# Designing an antibody Fv against a LexA family protein

The target was a LexA family protein from Pseudomonadota, possibly a single domain of it.

Target sequence: MTYGLTARQHHCLSSIRDHVERTGVPPSYDELCVALDVASKATVHRLIKALEERGHITRLVHHARSIALVDQAASSVNERVVA

Starting Fv, numbered sequentially along each chain: VH: QVQLQESGPGLVKPSETLSLTCTVSGGSISDSLVKWGWIRQPPGKGLEWIGSIYPGGRTFYNPSLKSRVTISVDTSKNQFSLKMNSMTAADTAVYYCAREESTSSTDSGNYIIKYFGYWGQGTLVTVSS VL: QSALTQPPSVSGAPGQRVAISCTGSSANIGNGDFVHWYQQLPRTAPKLLIYGNSNRASGVPDRFSGSQSGTSASLVITGLQPEDEADYFCQSYDGELGERVFGTGTKVTVL

Modelled complex:
Amino acid sequence: MTYGLTARQHHCLSSIRDHVERTGVPPSYDELCVALDVASKATVHRLIKALEERGHITRLVHHARSIALVDQAASSVNERVVA
Amino acid sequence: QVQLQESGPGLVKPSETLSLTCTVSGGSISDSLVKWGWIRQPPGKGLEWIGSIYPGGRTFYNPSLKSRVTISVDTSKNQFSLKMNSMTAADTAVYYCAREESTSSTDSGNYIIKYFGYWGQGTLVTVSS
Amino acid sequence: QSALTQPPSVSGAPGQRVAISCTGSSANIGNGDFVHWYQQLPRTAPKLLIYGNSNRASGVPDRFSGSQSGTSASLVITGLQPEDEADYFCQSYDGELGERVFGTGTKVTVL
Repeated sequence: MTYGLTARQHHCLSSIRDHVERTGVPPSYDELCVALDVASKATVHRLIKALEERGHITRLVHHARSIALVDQAASSVNERVVA
Repeated sequence: QVQLQESGPGLVKPSETLSLTCTVSGGSISDSLVKWGWIRQPPGKGLEWIGSIYPGGRTFYNPSLKSRVTISVDTSKNQFSLKMNSMTAADTAVYYCAREESTSSTDSGNYIIKYFGYWGQGTLVTVSS
Repeated sequence: QSALTQPPSVSGAPGQRVAISCTGSSANIGNGDFVHWYQQLPRTAPKLLIYGNSNRASGVPDRFSGSQSGTSASLVITGLQPEDEADYFCQSYDGELGERVFGTGTKVTVL
């Protein structure tokens, strides 16, 4: 169990990762609504904000597919240990 | 235009596994704005949703059937499939594949509307000894 | 399990108006989830008729209309024609169970 992520937040992050692996690009907002089977876009808005605040994703302001995964190898404890 | 076609055996013995395939043409099964679903209709009765699959592989199942059902996707063949274990006479039905649409409601703000926009012809599956 | 309740049958003469009710619960229709309608002609697959309570699918004539209020929805056919003789099913989404729930079905007979 990963502290700091709820089960719903974990599902959202996993959906983003799976979409990038399958297609080579991040999912659009609408694609996430479909992937997560949510009834309201407001749920996706809250999940994306939570993931961004926790450093798992970032947003690219001028991109149609604005979600970007934070590179886990570059953002990991390894960079602190090595430096 | 998207078209869907079911294929598989029309007769299944009790306790055995049903295996059906839906072939999608006129569109890509990898369209990330839709899900792909299975629905059944016993003769003379109503419709029952079995489950749906997102192209990334995540599945959503009818809770009453979940223990017996597996839906999968093969993007290289533009197909998705249904397996249903432990078939009984009560499972005799016409089985439909369908595309599950998801659209935003502009009048209700940010609500997501989920419905079945395209259906296959259906295939009768009879469970008989 | 859970199903939306519809009358088993309704009938009308050509040119008349018929209405089909679809009654749900606070877990689906009453939770603001949308109602969709499907027409099933004899020996054919269902076809989308109305989605999102009141939007007609492509090619559906204006004499078909849908509405929703509270825990119920209604499909209205005005100017009833012989080709409207079919089974009609409503459908909604139960957000708590993630279930797509169909109505019990209504046979429309044209006299």

All structures and mutation effects described here were predicted by computation, not measured.

## The target's helices and the rim of the site

The first variant combined heavy-chain Lys35 to Tyr with heavy-chain Tyr54 to His. Lys35 had formed a salt bridge with target Asp37 and a hydrogen bond to the backbone of Val34, while Tyr54 had rested against target Val34 and Ala35. Predicted target engagement was reduced relative to the starting design, which remained the incumbent, or best design so far. The complex could not be modelled reliably. Losing the positive charge beside Asp37 was a plausible cause, although the two mutations were not separated.

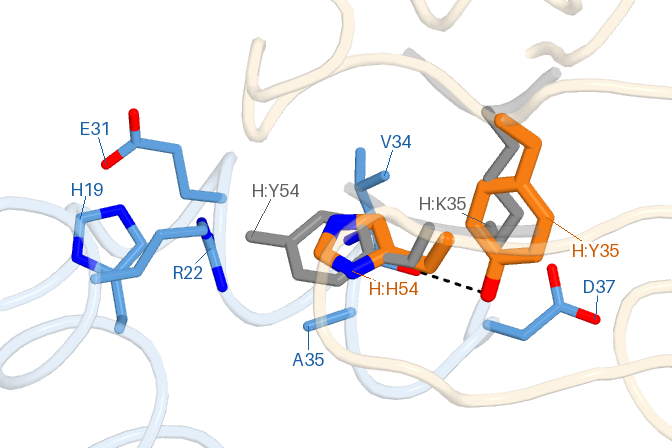
Heavy-chain Lys35 to Tyr and Tyr54 to His near target Val34, Ala35 and Asp37, with old side chains in gray, new ones in orange and target residues in blue. The close-ups each come from a single predicted structure, whose polar contacts are dashed; only those that persist from model to model count as bonds in the text.

Light-chain Asn31 to Asp changed a CDR-L1 residue that had no consistent contact with the target. All told, this variant was predicted to bind much more weakly, and it was discarded. No dependable binding geometry emerged. Added negative charge may have been unwelcome against an acidic site, but no direct contact accounted for the loss.

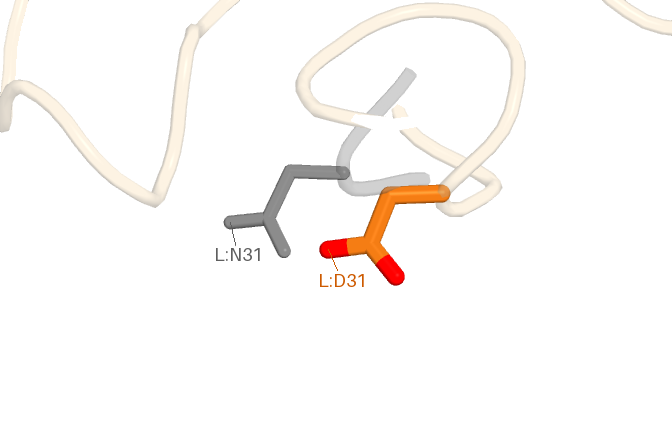
Light-chain Asn31 to Asp, with no target residue close enough to show.

Heavy-chain Ser104 to Asp replaced a CDR-H3 residue that had hydrogen-bonded to target Lys41. The variant was a far weaker predicted binder than the incumbent and was not kept. Its placement on the target was uncertain. Aspartate might seem a natural partner for lysine, but target Asp30 and Glu31 also lay nearby and may have repelled it.

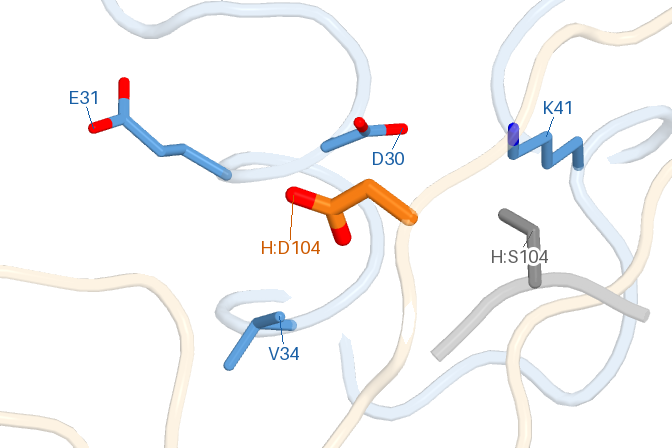
Heavy-chain Ser104 to Asp, overlaid on the earlier complex, near target Asp30, Glu31, Val34 and Lys41.

Heavy-chain Tyr54 to Trp was paired with heavy-chain Asn110 to Thr. Tyr54 had lain against target Val34 and Ala35, and Asn110 had shared a backbone-to-backbone hydrogen bond with target Lys41. Together the mutations lowered predicted affinity, so the incumbent stayed. Again there was no trustworthy model of the complex. The larger ring may have crowded the helix, or the branched threonine may have altered the shape of CDR-H3.

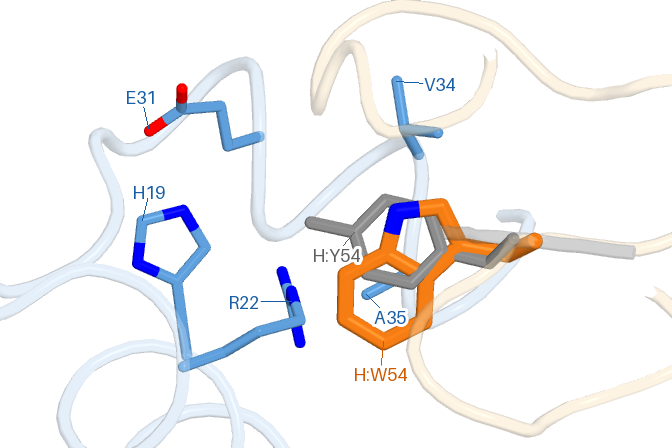
Heavy-chain Tyr54 to Trp near target Glu31, Val34 and Ala35.

## CDR-H3 and the light chain around the target's loop

The next variant carried heavy-chain Ile112 to Tyr and light-chain Tyr93 to Asn. Ile112 had nestled among target Cys33, Ala39, Ser40 and Lys41, with a backbone hydrogen bond to Ala39. Tyr93 had hydrogen-bonded to both the side chain and the backbone of target Asp37. Under these mutations, predicted affinity held about steady, and the incumbent was retained. Tyr112 kept the backbone bond, touched Cys33 and Lys41, and added a hydrogen bond to target Asp30. Asn93 made no lasting contact, and heavy-chain Lys114 lost its bond to the backbone of target Val38. The gains and losses may have cancelled.

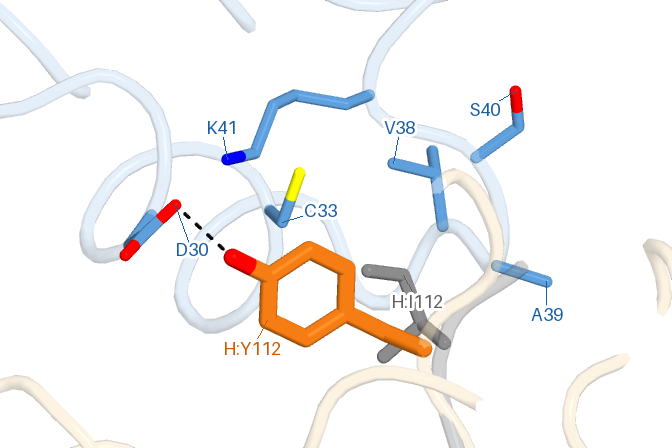
Heavy-chain Ile112 to Tyr among target Asp30, Cys33, Ala39, Ser40 and Lys41.

Heavy-chain Thr106 to Gly altered a CDR-H3 position with no regular target contact. For the binder carrying it, predicted association was favored over the incumbent, and this variant took its place. Gly106 made no regular contact either, so the contacts did not explain the gain. Glycine permits backbone angles that threonine resists, which may have helped the loop settle.

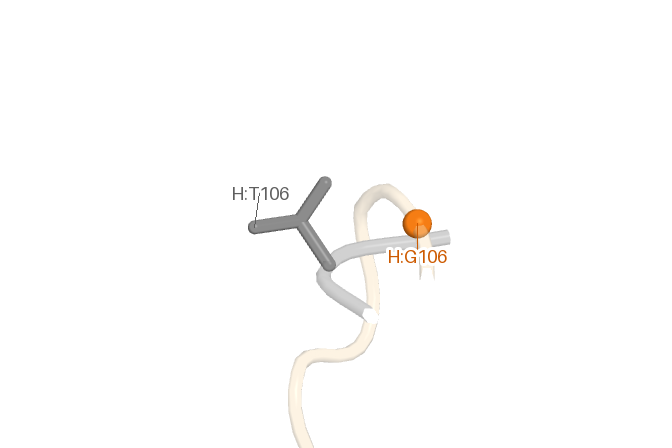
Heavy-chain Thr106 to Gly, with no target residue within drawing range.

Heavy-chain Asn110 to Asp was then combined with light-chain Tyr93 to Lys. In the new incumbent, the backbone of Asn110 had bonded to target Ser40 and Lys41, while Tyr93 had only grazed target Asp37 and Ala39. Predicted engagement was greatly reduced, and the pair was rejected. Lys93 formed a salt bridge with Asp37, as did heavy-chain Lys114, and Asp110 kept only the Lys41 bond. Heavy-chain Ser104 switched its hydrogen bond from target Lys41 to Asp30. A shift in CDR-H3 may have outweighed the new salt bridges, though neither mutation could be blamed alone.

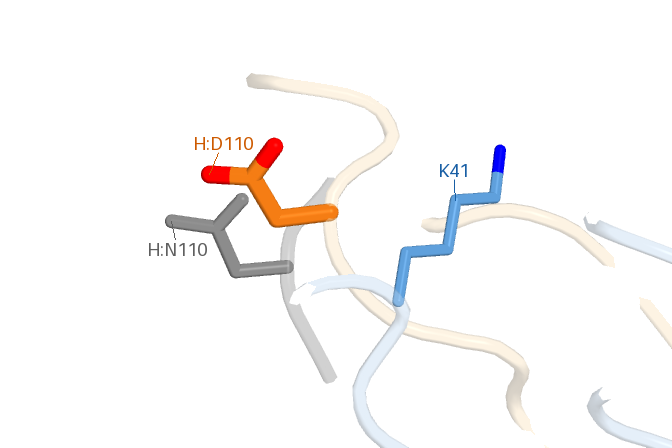
Heavy-chain Asn110 to Asp beside target Lys41.

Light-chain Ala57 to Pro affected a CDR-L2 residue that did not steadily touch the target. All told, the variant was expected to bind about as well as the incumbent, and it was not adopted. Pro57 also made no steady contact, consistent with a position outside the interface.

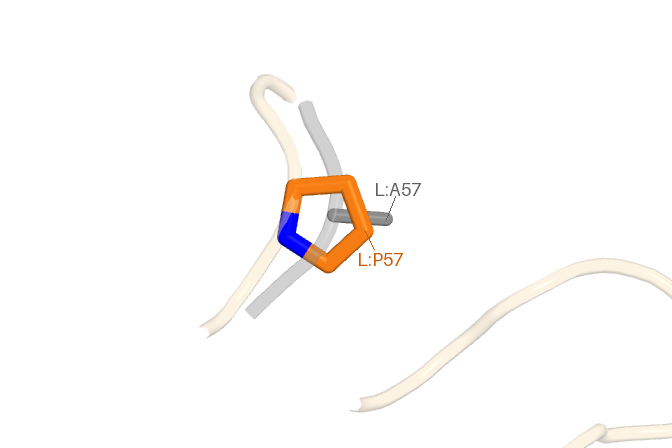
Light-chain Ala57 to Pro, with no target residue near enough to draw.

Heavy-chain Lys114 to His replaced a side chain that had lain along target Asp37 and hydrogen-bonded to the backbone of Val38. This variant was a much weaker predicted binder than the incumbent and was set aside. No reliable bound arrangement was found. Histidine is shorter and mostly uncharged at neutral pH, so it probably could neither reach that backbone nor complement Asp37.

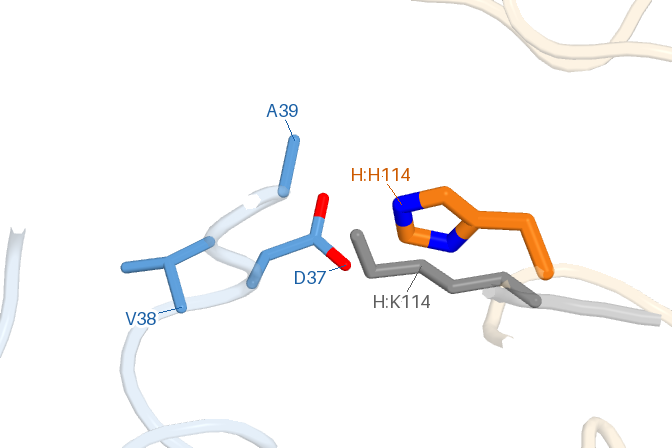
Heavy-chain Lys114 to His, overlaid on the earlier complex, near target Asp37, Val38 and Ala39.

Heavy-chain Lys114 to Val changed the same partner of target Asp37 and Val38. The mutation sharply lowered predicted affinity, leaving the incumbent in place. This complex was also poorly defined. Valine offers neither a charge nor a side-chain hydrogen bond donor, and the two substitutions together suggested that the position needed lysine's reach and positive tip.

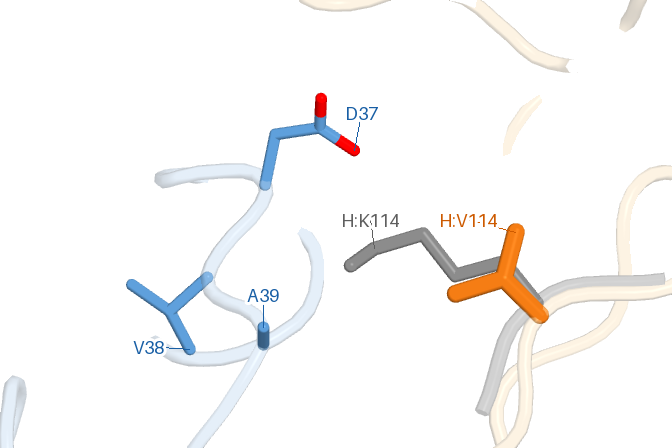
Heavy-chain Lys114 to Val, overlaid on the earlier complex, near target Asp37, Val38 and Ala39.

## The helical face and the edges of the interface

Heavy-chain Pro55 to Val changed a CDR-H2 residue that had only brushed target Arg22. Under this mutation, predicted affinity went up, and the variant became the incumbent. Val55 packed against Arg22. The aliphatic stem of arginine makes a good partner for a small nonpolar side chain, which probably helped, and removing proline may also have relaxed the loop.

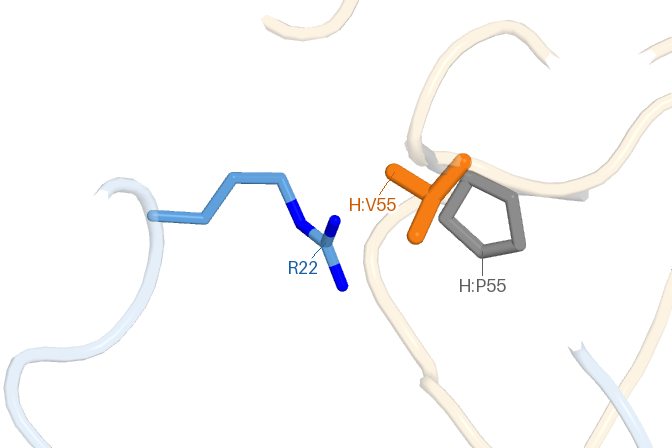
Heavy-chain Pro55 to Val beside target Arg22.

Heavy-chain Leu33 to Trp came together with heavy-chain Arg58 to Asn. Leu33 had sat against target Asp30 and Glu31, and Arg58 against target His11. For the binder carrying both, predicted association was strongly disfavored relative to the incumbent, which was kept. Trp33 extended its contacts to target Val34, while Asn58 scarcely reached His11. Some new packing appeared elsewhere, but heavy-chain Lys35 lost its packing on Val34, and heavy-chain Ser104 lost its bond to target Lys41. The bulky ring may have displaced its neighbors, or shortening Arg58 may have loosened the edge of the site.

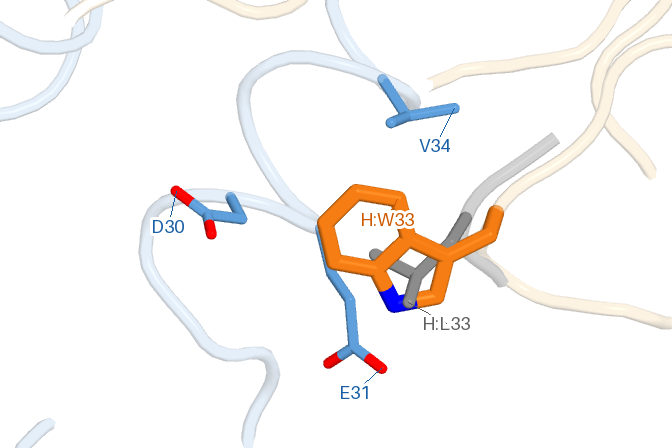
Heavy-chain Leu33 to Trp near target Asp30, Glu31 and Val34.

Light-chain Ala57 to Pro was tried again, now alongside heavy-chain Val55, with Ala57 still making no steady target contact. This time predicted engagement fell far below that of the incumbent, and the mutation was dropped. Pro57 again stayed clear of the interface, so contacts offered no explanation. The differing results could have reflected the changed background or variability in the prediction.

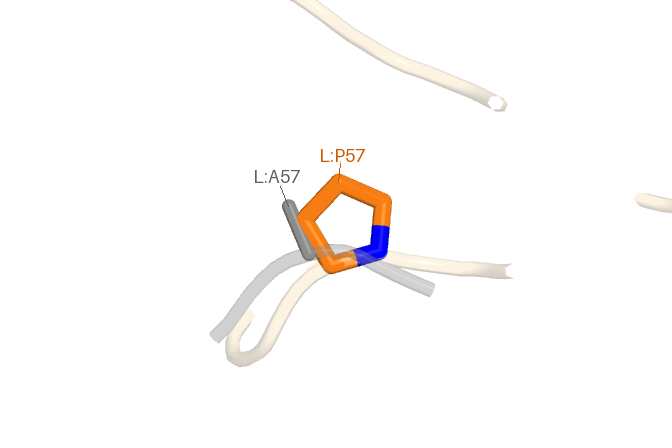
Light-chain Ala57 to Pro, with no target residue close enough to appear.

Heavy-chain Tyr54 to His was next paired with light-chain Tyr93 to Ile. Tyr54 had covered target Val34 and Ala35, while Tyr93 had made only glancing contact with target Asp37. All told, the variant was predicted to bind more strongly, and it became the incumbent. His54 preserved the packing with a smaller ring, and Ile93 made no persistent contact. The contacts did not reveal which mutation helped. Because His54 was accommodated here, however, Lys35 to Tyr looked the likelier cause of the first variant's decline.

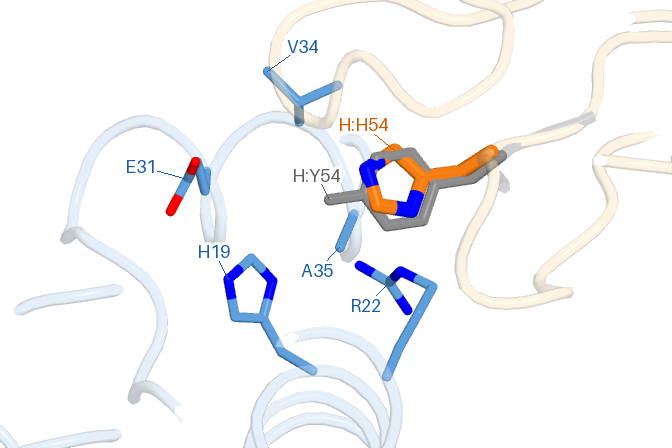
Heavy-chain Tyr54 to His near target Glu31, Val34 and Ala35.

Heavy-chain Gly109 to Phe added a side chain where the CDR-H3 backbone had hydrogen-bonded to target Lys41. The variant was essentially no different from the incumbent in predicted binding and was not carried forward. Phe109 lacked that bond and only skimmed target Ser40, suggesting that the ring had room but found little to grip.

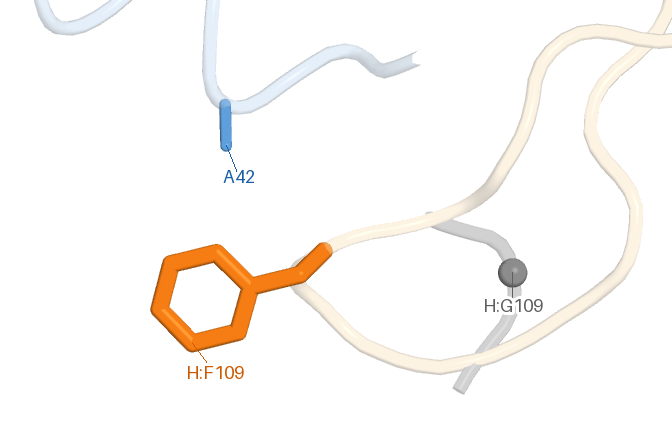
Heavy-chain Gly109 to Phe near target Ala42, with the earlier binder overlaid on the new complex.

## The interface as a whole

The best design carried heavy-chain Tyr54 to His, Pro55 to Val and Thr106 to Gly, together with light-chain Tyr93 to Ile. It was predicted to bind far better than the starting Fv, and its interface was modelled with confidence.

Final sequence: VH: QVQLQESGPGLVKPSETLSLTCTVSGGSISDSLVKWGWIRQPPGKGLEWIGSIHVGGRTFYNPSLKSRVTISVDTSKNQFSLKMNSMTAADTAVYYCAREESTSSGDSGNYIIKYFGYWGQGTLVTVSS VL: QSALTQPPSVSGAPGQRVAISCTGSSANIGNGDFVHWYQQLPRTAPKLLIYGNSNRASGVPDRFSGSQSGTSASLVITGLQPEDEADYFCQSIDGELGERVFGTGTKVTVL

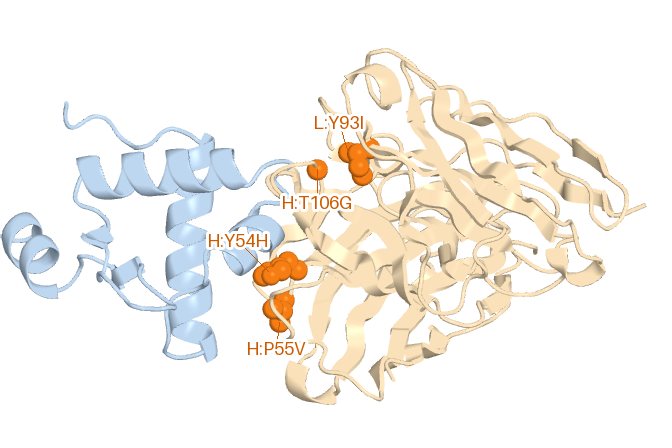
The final complex, with the target in pale blue, the binder in pale orange and side chains that differ from the start as orange spheres.

The predictions favored positive side chains around target Asp37. Heavy-chain Lys35, heavy-chain Lys114 and light-chain Arg100 all formed salt bridges with it, despite the like charge of heavy-chain Glu100 nearby, and both lysines also bonded to the target's backbone. The evidence was clearest for Lys114, which was replaced on its own. Light-chain position 93 did not need to contact Asp37.

Along target Ala39 to Lys41, the models favored backbone hydrogen bonds from heavy-chain Asn110 and Ile112, hydrophobic packing at position 112, a small neutral hydroxyl at 104 and glycine farther out at 106. On the helices, they favored moderate-sized heavy-chain residues: Leu33 against target Asp30 and Glu31, a ring such as His54 over Val34 and Ala35, and Val55 against Arg22. The long heavy-chain Arg58 reached target His11.

The changes to avoid, by these predictions, were removing the lysines beside Asp37 and adding aspartate at heavy-chain 104 or light-chain 31. Aspartate at heavy-chain 110 and tryptophan at heavy-chain 33 or 54 were also suspect, although each was tested only alongside another mutation.